A binder for this site on the DUF192 domain-containing protein from Candidatus Altarchaeales faces two kinds of chemistry at once. Phenylalanines, a methionine and a tryptophan offer greasy surface to bury, while nearby lysines, histidines and threonines need polar partners or access to water.

The target sequence: MMKIVNKTRRFTIAEDAEFAKTFFQRFRGLMLSKPRNLVIVATKETIKHTTIHTCFMRFPLNVLWLNSDLEVVCGAKKTGNWRIFKPDKPAKYVVEIGVGNIKNTKVGDRIEFVE

The starting design, a 94-residue minibinder: NRARVRAILERELRRTGRAIAARVLRRLAAAGATDVRLAESEDSVDLEPDPYASAVLLFRYRDARGRRRRYAAVFALQLTDEGVKLRRLYMGPD

All structures and binding outcomes here were computed rather than measured. Each mutant was built on the best design so far.

The first mutant changed binder serine 44 to valine and tyrosine 52 to leucine. Ser44, on the first strand, grazed target Lys48 and His49; Tyr52, on the second, rested against target Phe23 and Phe24. The mutant behaved in the model as a severely compromised binder. It could not be placed reliably, so neither substitution could be singled out, and both were dropped.

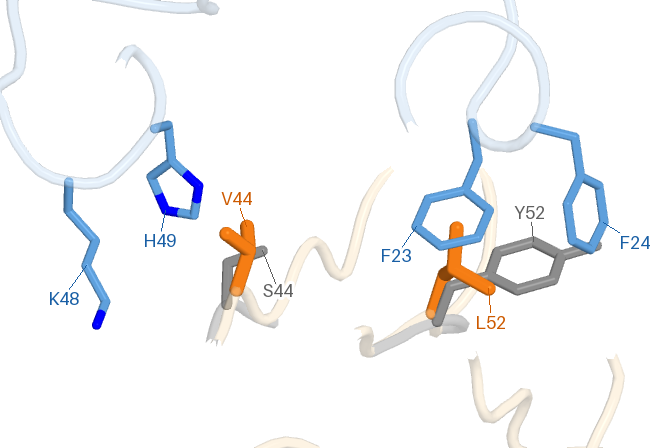
Tyrosine 52 to leucine and serine 44 to valine on the earlier pose, with old side chains gray, new ones orange, and target Phe23, Phe24, Lys48 and His49 blue. In every panel, a dashed line is a polar contact in that particular model; the discussion ignores those that don't recur across predictions.

Asparagine 1 to histidine and glutamate 48 to aspartate altered binder loop residues with no lasting target contact. Relative to the starting design, the pair was predicted to strongly disfavor complex formation. No dependable complex emerged, which the contacts did not explain.

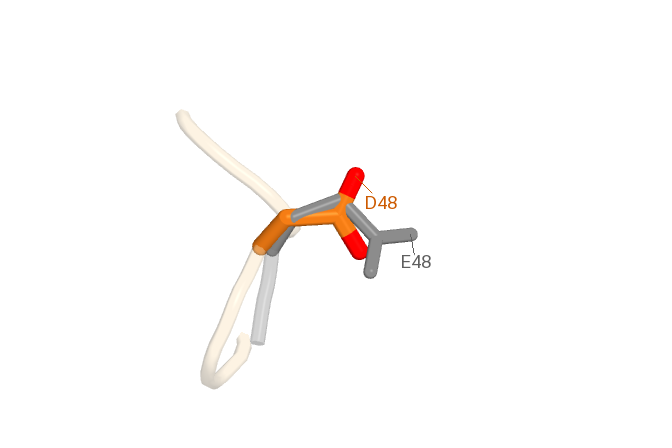
Glutamate 48 to aspartate on the earlier pose, with no target residue close enough to draw.

Next came glutamate 42 to tyrosine and arginine 88 to glycine. Glu42, on the first strand, formed salt bridges with target Lys48 and Lys86 and touched Thr51 and Ile84; Arg88, on the fourth, lay against target Phe24 and Phe27. The computed effect was favorable for binding, and both were kept. Tyr42 traded the salt bridges for packing against target Lys48 and a hydrogen bond to its backbone, while Gly88 only brushed target Phe27. Removing a charge beside aromatic rings may have helped, though neither substitution was tested alone.

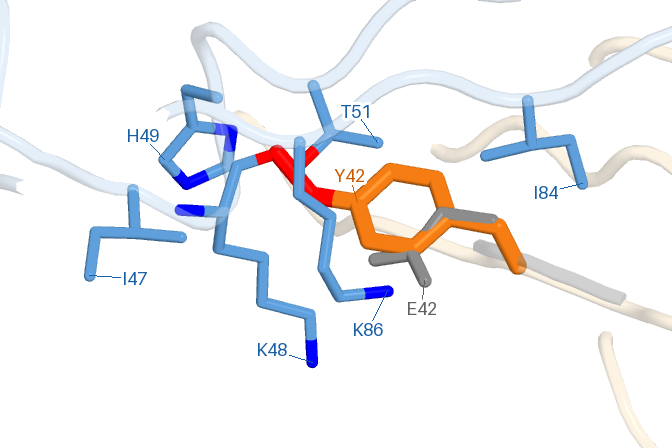
Glutamate 42 to tyrosine, near target Lys48, Thr51, Ile84 and Lys86.

Valine 56 to isoleucine enlarged a second-strand residue touching target His53 and Ile84, and alanine 76 to leucine a third-strand residue touching target Phe23 and Phe27. The pair was predicted to weaken binding greatly. Both kept their partners, but binder Ser54 lost target Phe23 and binder Val74 lost target Met31, suggesting that added bulk propped the surfaces apart.

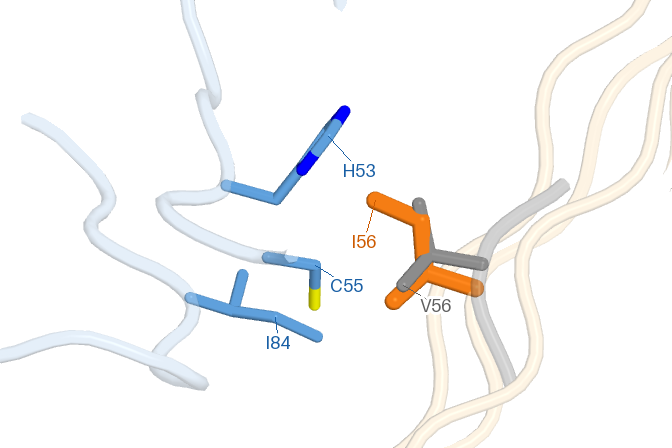
Valine 56 to isoleucine, near target His53, Cys55 and Ile84.

Proline 93 to serine changed a fourth-strand residue that grazed target Trp82. What it produced in the model was essentially unaltered binding, and it was set aside. Serine was equally peripheral, although binder Tyr42 lost its contacts with target Lys48.

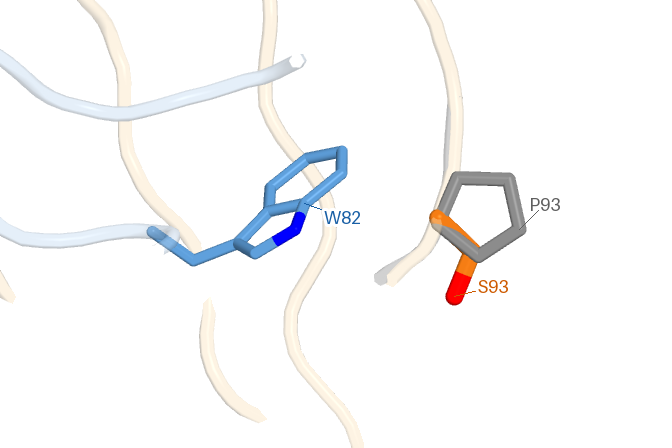
Proline 93 to serine, beside target Trp82.

Tyrosine 42 to glutamate was then paired with serine 44 to valine. Both old residues touched target Lys48, and Tyr42 also met target Thr51 and Ile84. With these applied, predicted binding went up, and both were carried forward. Glu42 regained its salt bridges, Val44 settled against target His49, and binder Asp43 recovered a backbone hydrogen bond to target Lys48. Valine favors strands and may have steadied this stretch, but the restored charge could also have contributed.

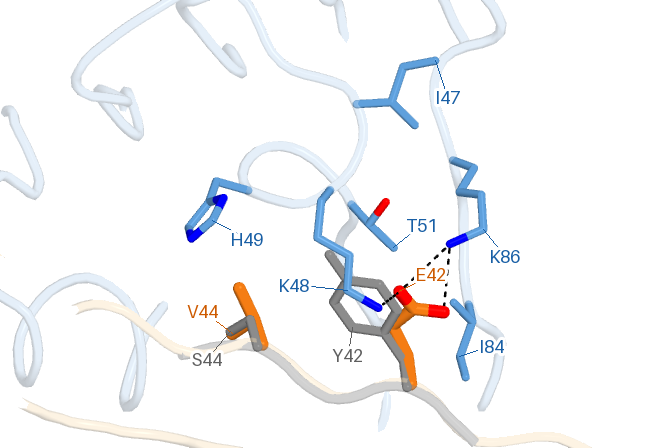
Tyrosine 42 to glutamate and serine 44 to valine, near target Lys48, His49 and Lys86.

Alanine 53 to leucine came with tyrosine 90 to leucine. Ala53 scarcely reached target Phe23, whereas Tyr90, on the fourth strand, covered target Phe27, Met31, Leu32 and Phe56. The mutant was modelled as roughly equivalent to the best design so far and was not kept. Leu90 held all those partners except Phe27, so a smaller hydrophobic group apparently sufficed.

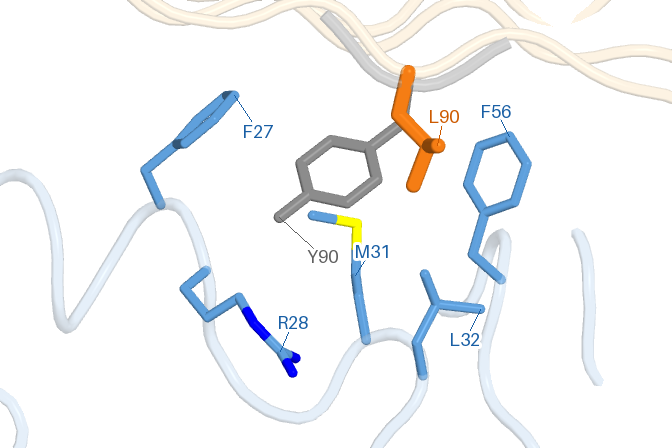
Tyrosine 90 to leucine, near target Phe27, Met31, Leu32 and Phe56.

Valine 56 to arginine and aspartate 94 to serine replaced, respectively, a contact with target His53 and Ile84 and a terminal contact with target Trp82. In the prediction, they seemed to strongly disfavor complex formation. No reliable arrangement was found; plausibly, a long, charged side chain did not fit valine's space.

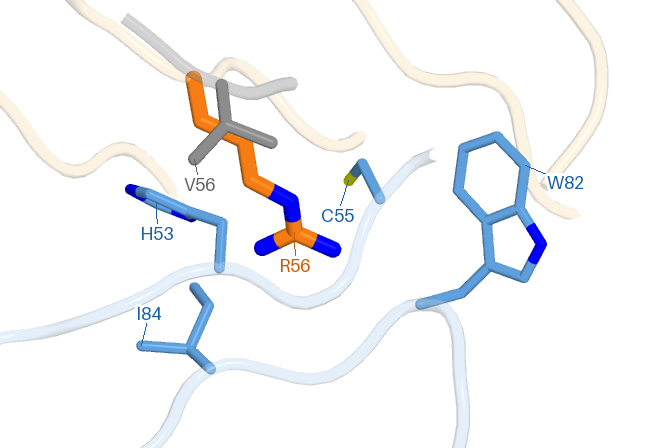
Valine 56 to arginine, near target His53, Cys55, Trp82 and Ile84.

Arginine 70 to glutamate and aspartate 94 to glutamate changed two residues lying against target Trp82, with third-strand Arg70 also hydrogen-bonding to its backbone. The computed effect was about neutral, and neither was retained. Glu70 kept only the packing and Glu94 made no steady contact, suggesting that the lost interactions mattered little.

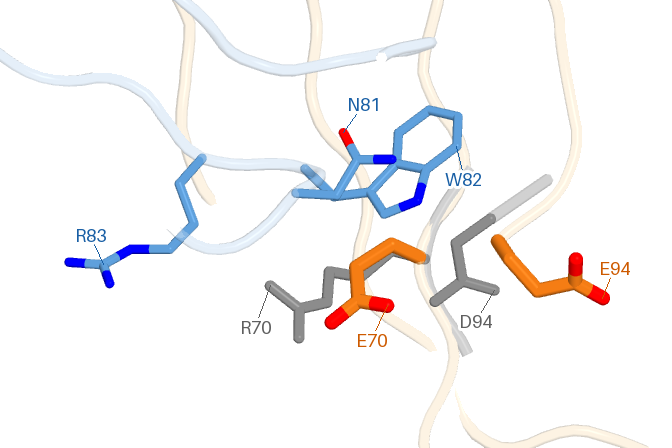
Arginine 70 to glutamate and aspartate 94 to glutamate, around target Trp82.

Glutamate 40 to leucine replaced a first-strand residue skimming target Ile84, while arginine 70 to alanine shortened that same partner of target Trp82. The pair was predicted to leave binding about unchanged and was set aside. Leu40 met Ile84 and Ala70 still touched Trp82, whose backbone now bonded to binder Arg60, perhaps in compensation.

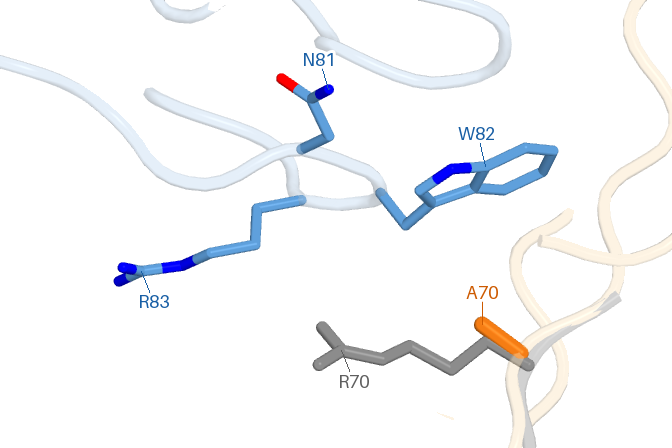
Arginine 70 to alanine, near target Asn81, Trp82 and Arg83.

Tyrosine 52 to leucine, this time alone, replaced the ring lying against target Phe23 and Phe24. What it produced was far weaker predicted binding. With no trustworthy complex the cause was uncertain, but hydrophobicity alone seemed insufficient here.

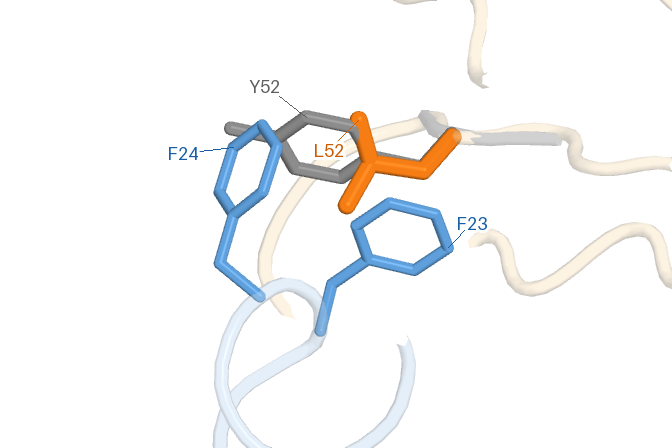
Tyrosine 52 to leucine on the earlier pose, beside target Phe23 and Phe24.

Valine 44 to histidine accompanied alanine 72 to leucine. Val44 touched target His49, and third-strand Ala72 nestled among target Cys55, Phe56 and Trp82. With both applied, predicted binding fell steeply. The binder found no convincing placement; crowding at position 72 was one possible cause, the loss of valine another.

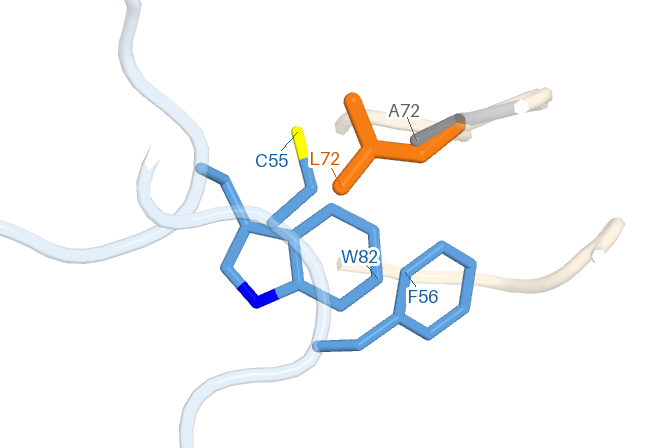
Alanine 72 to leucine on the earlier pose, among target Cys55, Phe56 and Trp82.

Aspartate 43 to tryptophan came with glycine 88 to leucine. Asp43 made a backbone hydrogen bond to target Lys48, and Gly88 grazed target Phe27. This mutant behaved computationally as a badly compromised binder. It had no well-defined complex, and either larger side chain might have obstructed the approach.

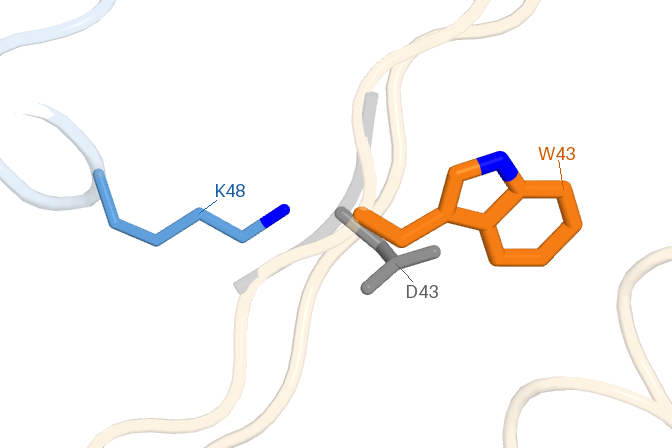
Aspartate 43 to tryptophan on the earlier pose, beside target Lys48.

Proline 93 to serine returned, now alongside binder Glu42 and Val44, with the proline still skimming target Trp82. Relative to the best design so far, it was predicted to favor complex formation and was kept. Ser93 remained peripheral, but binder Asp46 gained packing and a hydrogen bond with target Thr43. The benefit was probably indirect and dependent on the rest of the sequence.

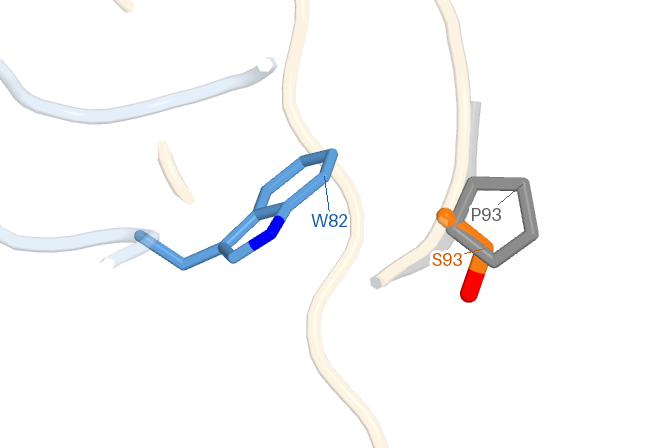
Proline 93 to serine, with target Trp82.

Alanine 53 to glutamate was combined with valine 74 to isoleucine. Ala53 brushed target Phe23, while third-strand Val74 sat among target Phe27, Met31, His53 and Phe56. The computed effect was strongly unfavorable. Glu53 made no steady contact, Ile74 lost Met31, and binder Glu42 and Asp43 lost bonds to target Lys48. Despite new contacts elsewhere, extra bulk or charge may have shifted the sheet out of place.

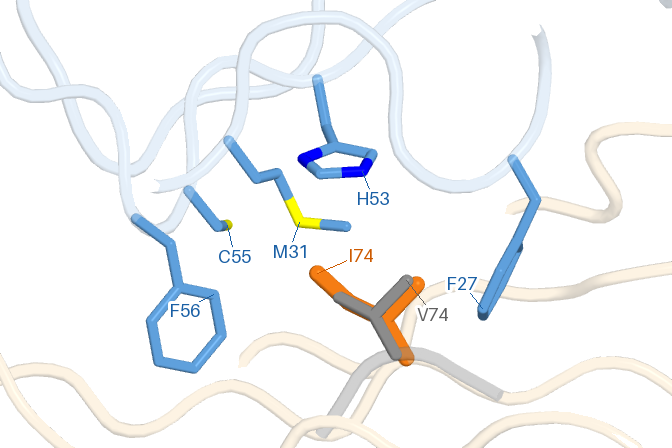
Valine 74 to isoleucine, among target Phe27, Met31, His53 and Phe56.

Glutamate 42 to tryptophan and tyrosine 52 to valine replaced the partner of target Lys48 and Lys86 and that of target Phe23 and Phe24. They were predicted to leave binding much the same and were not adopted. Trp42 hydrogen-bonded to the Lys48 backbone, and Val52 retained Phe23. A ring at 52 was therefore not indispensable: valine may have suited the strand better than leucine, or tryptophan may have compensated.

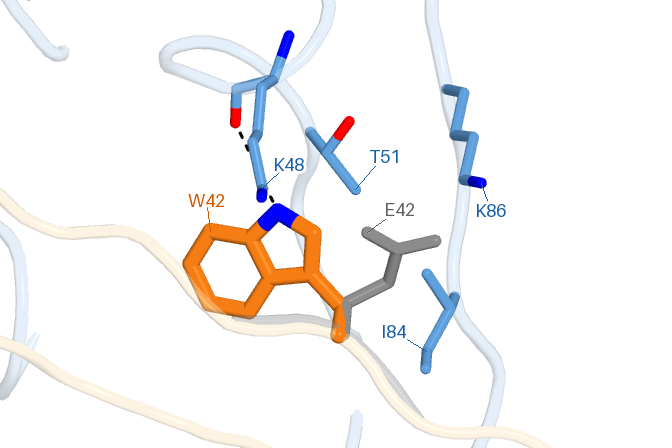
Glutamate 42 to tryptophan, near target Lys48, Thr51, Ile84 and Lys86.

Glutamate 48 to aspartate, alone, shortened a binder loop residue that now grazed target Thr43. The result was essentially unaltered predicted binding, so glutamate stayed. Aspartate made the same marginal contact, which probably left little to gain or lose.

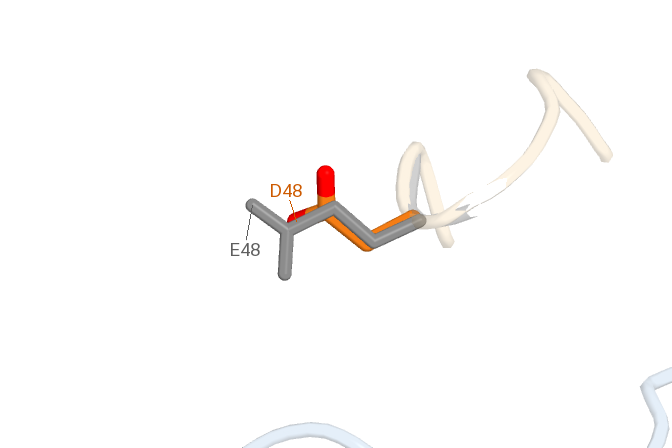
Glutamate 48 to aspartate, with no target residue near enough to show.

Glycine 88 to phenylalanine put a ring where the binder had only brushed target Phe27. With it applied, predicted binding dropped sharply. Phe88 reached target Phe27 and Met31, but binder Asp46 lost its hold on target Thr43, suggesting that the new packing displaced the binder.

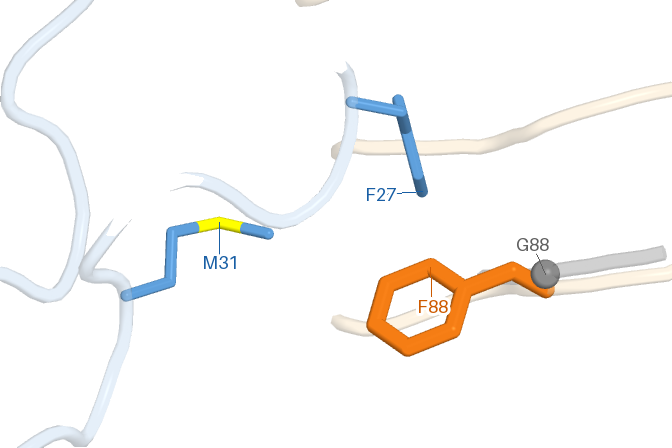
Glycine 88 to phenylalanine, beside target Phe27 and Met31.

The best design overall carried serine 44 to valine, arginine 88 to glycine and proline 93 to serine. It was predicted to bind far better than the start, with a confidently modelled interface.

Its sequence: NRARVRAILERELRRTGRAIAARVLRRLAAAGATDVRLAESEDVVDLEPDPYASAVLLFRYRDARGRRRRYAAVFALQLTDEGVKLRGLYMGSD

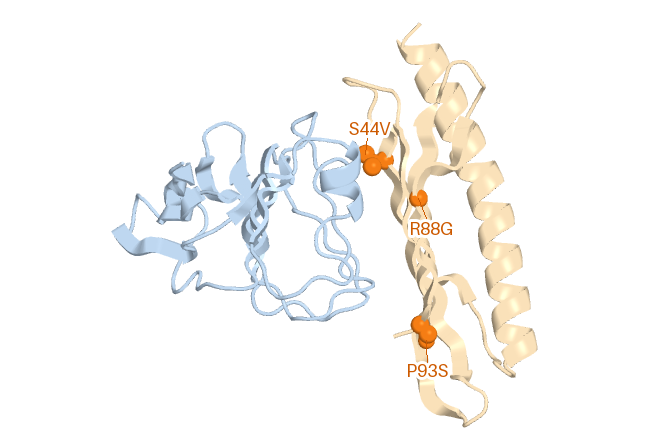
The final complex, with the target pale blue, the binder pale orange and side chains that differ from the start as orange spheres.

The predictions favored a sheet with compact side chains facing the target's hydrophobic surface. Binder Val56, Ala72, Val74 and Ala76 formed its center, with Tyr52 against target Phe23 and Phe24 and a hydrophobic residue at 90 against target Met31, Leu32 and Phe56. Along the binder's first strand, they favored Glu42 for target Lys48 and Lys86, Val44 for target His49, backbone hydrogen bonds from Asp43 and Val45, and Asp46 for target Arg26 and Thr43. Glycine at 88 and, in this setting, serine at 93 completed the preferred binder, while position 70 tolerated change.

They disfavored leucine at 52, phenylalanine at 88 and every mutant that enlarged a central residue, although those enlargements were only tested alongside another substitution. Keeping the center compact and the first strand's polar contacts in place appeared to matter more than adding hydrophobic bulk.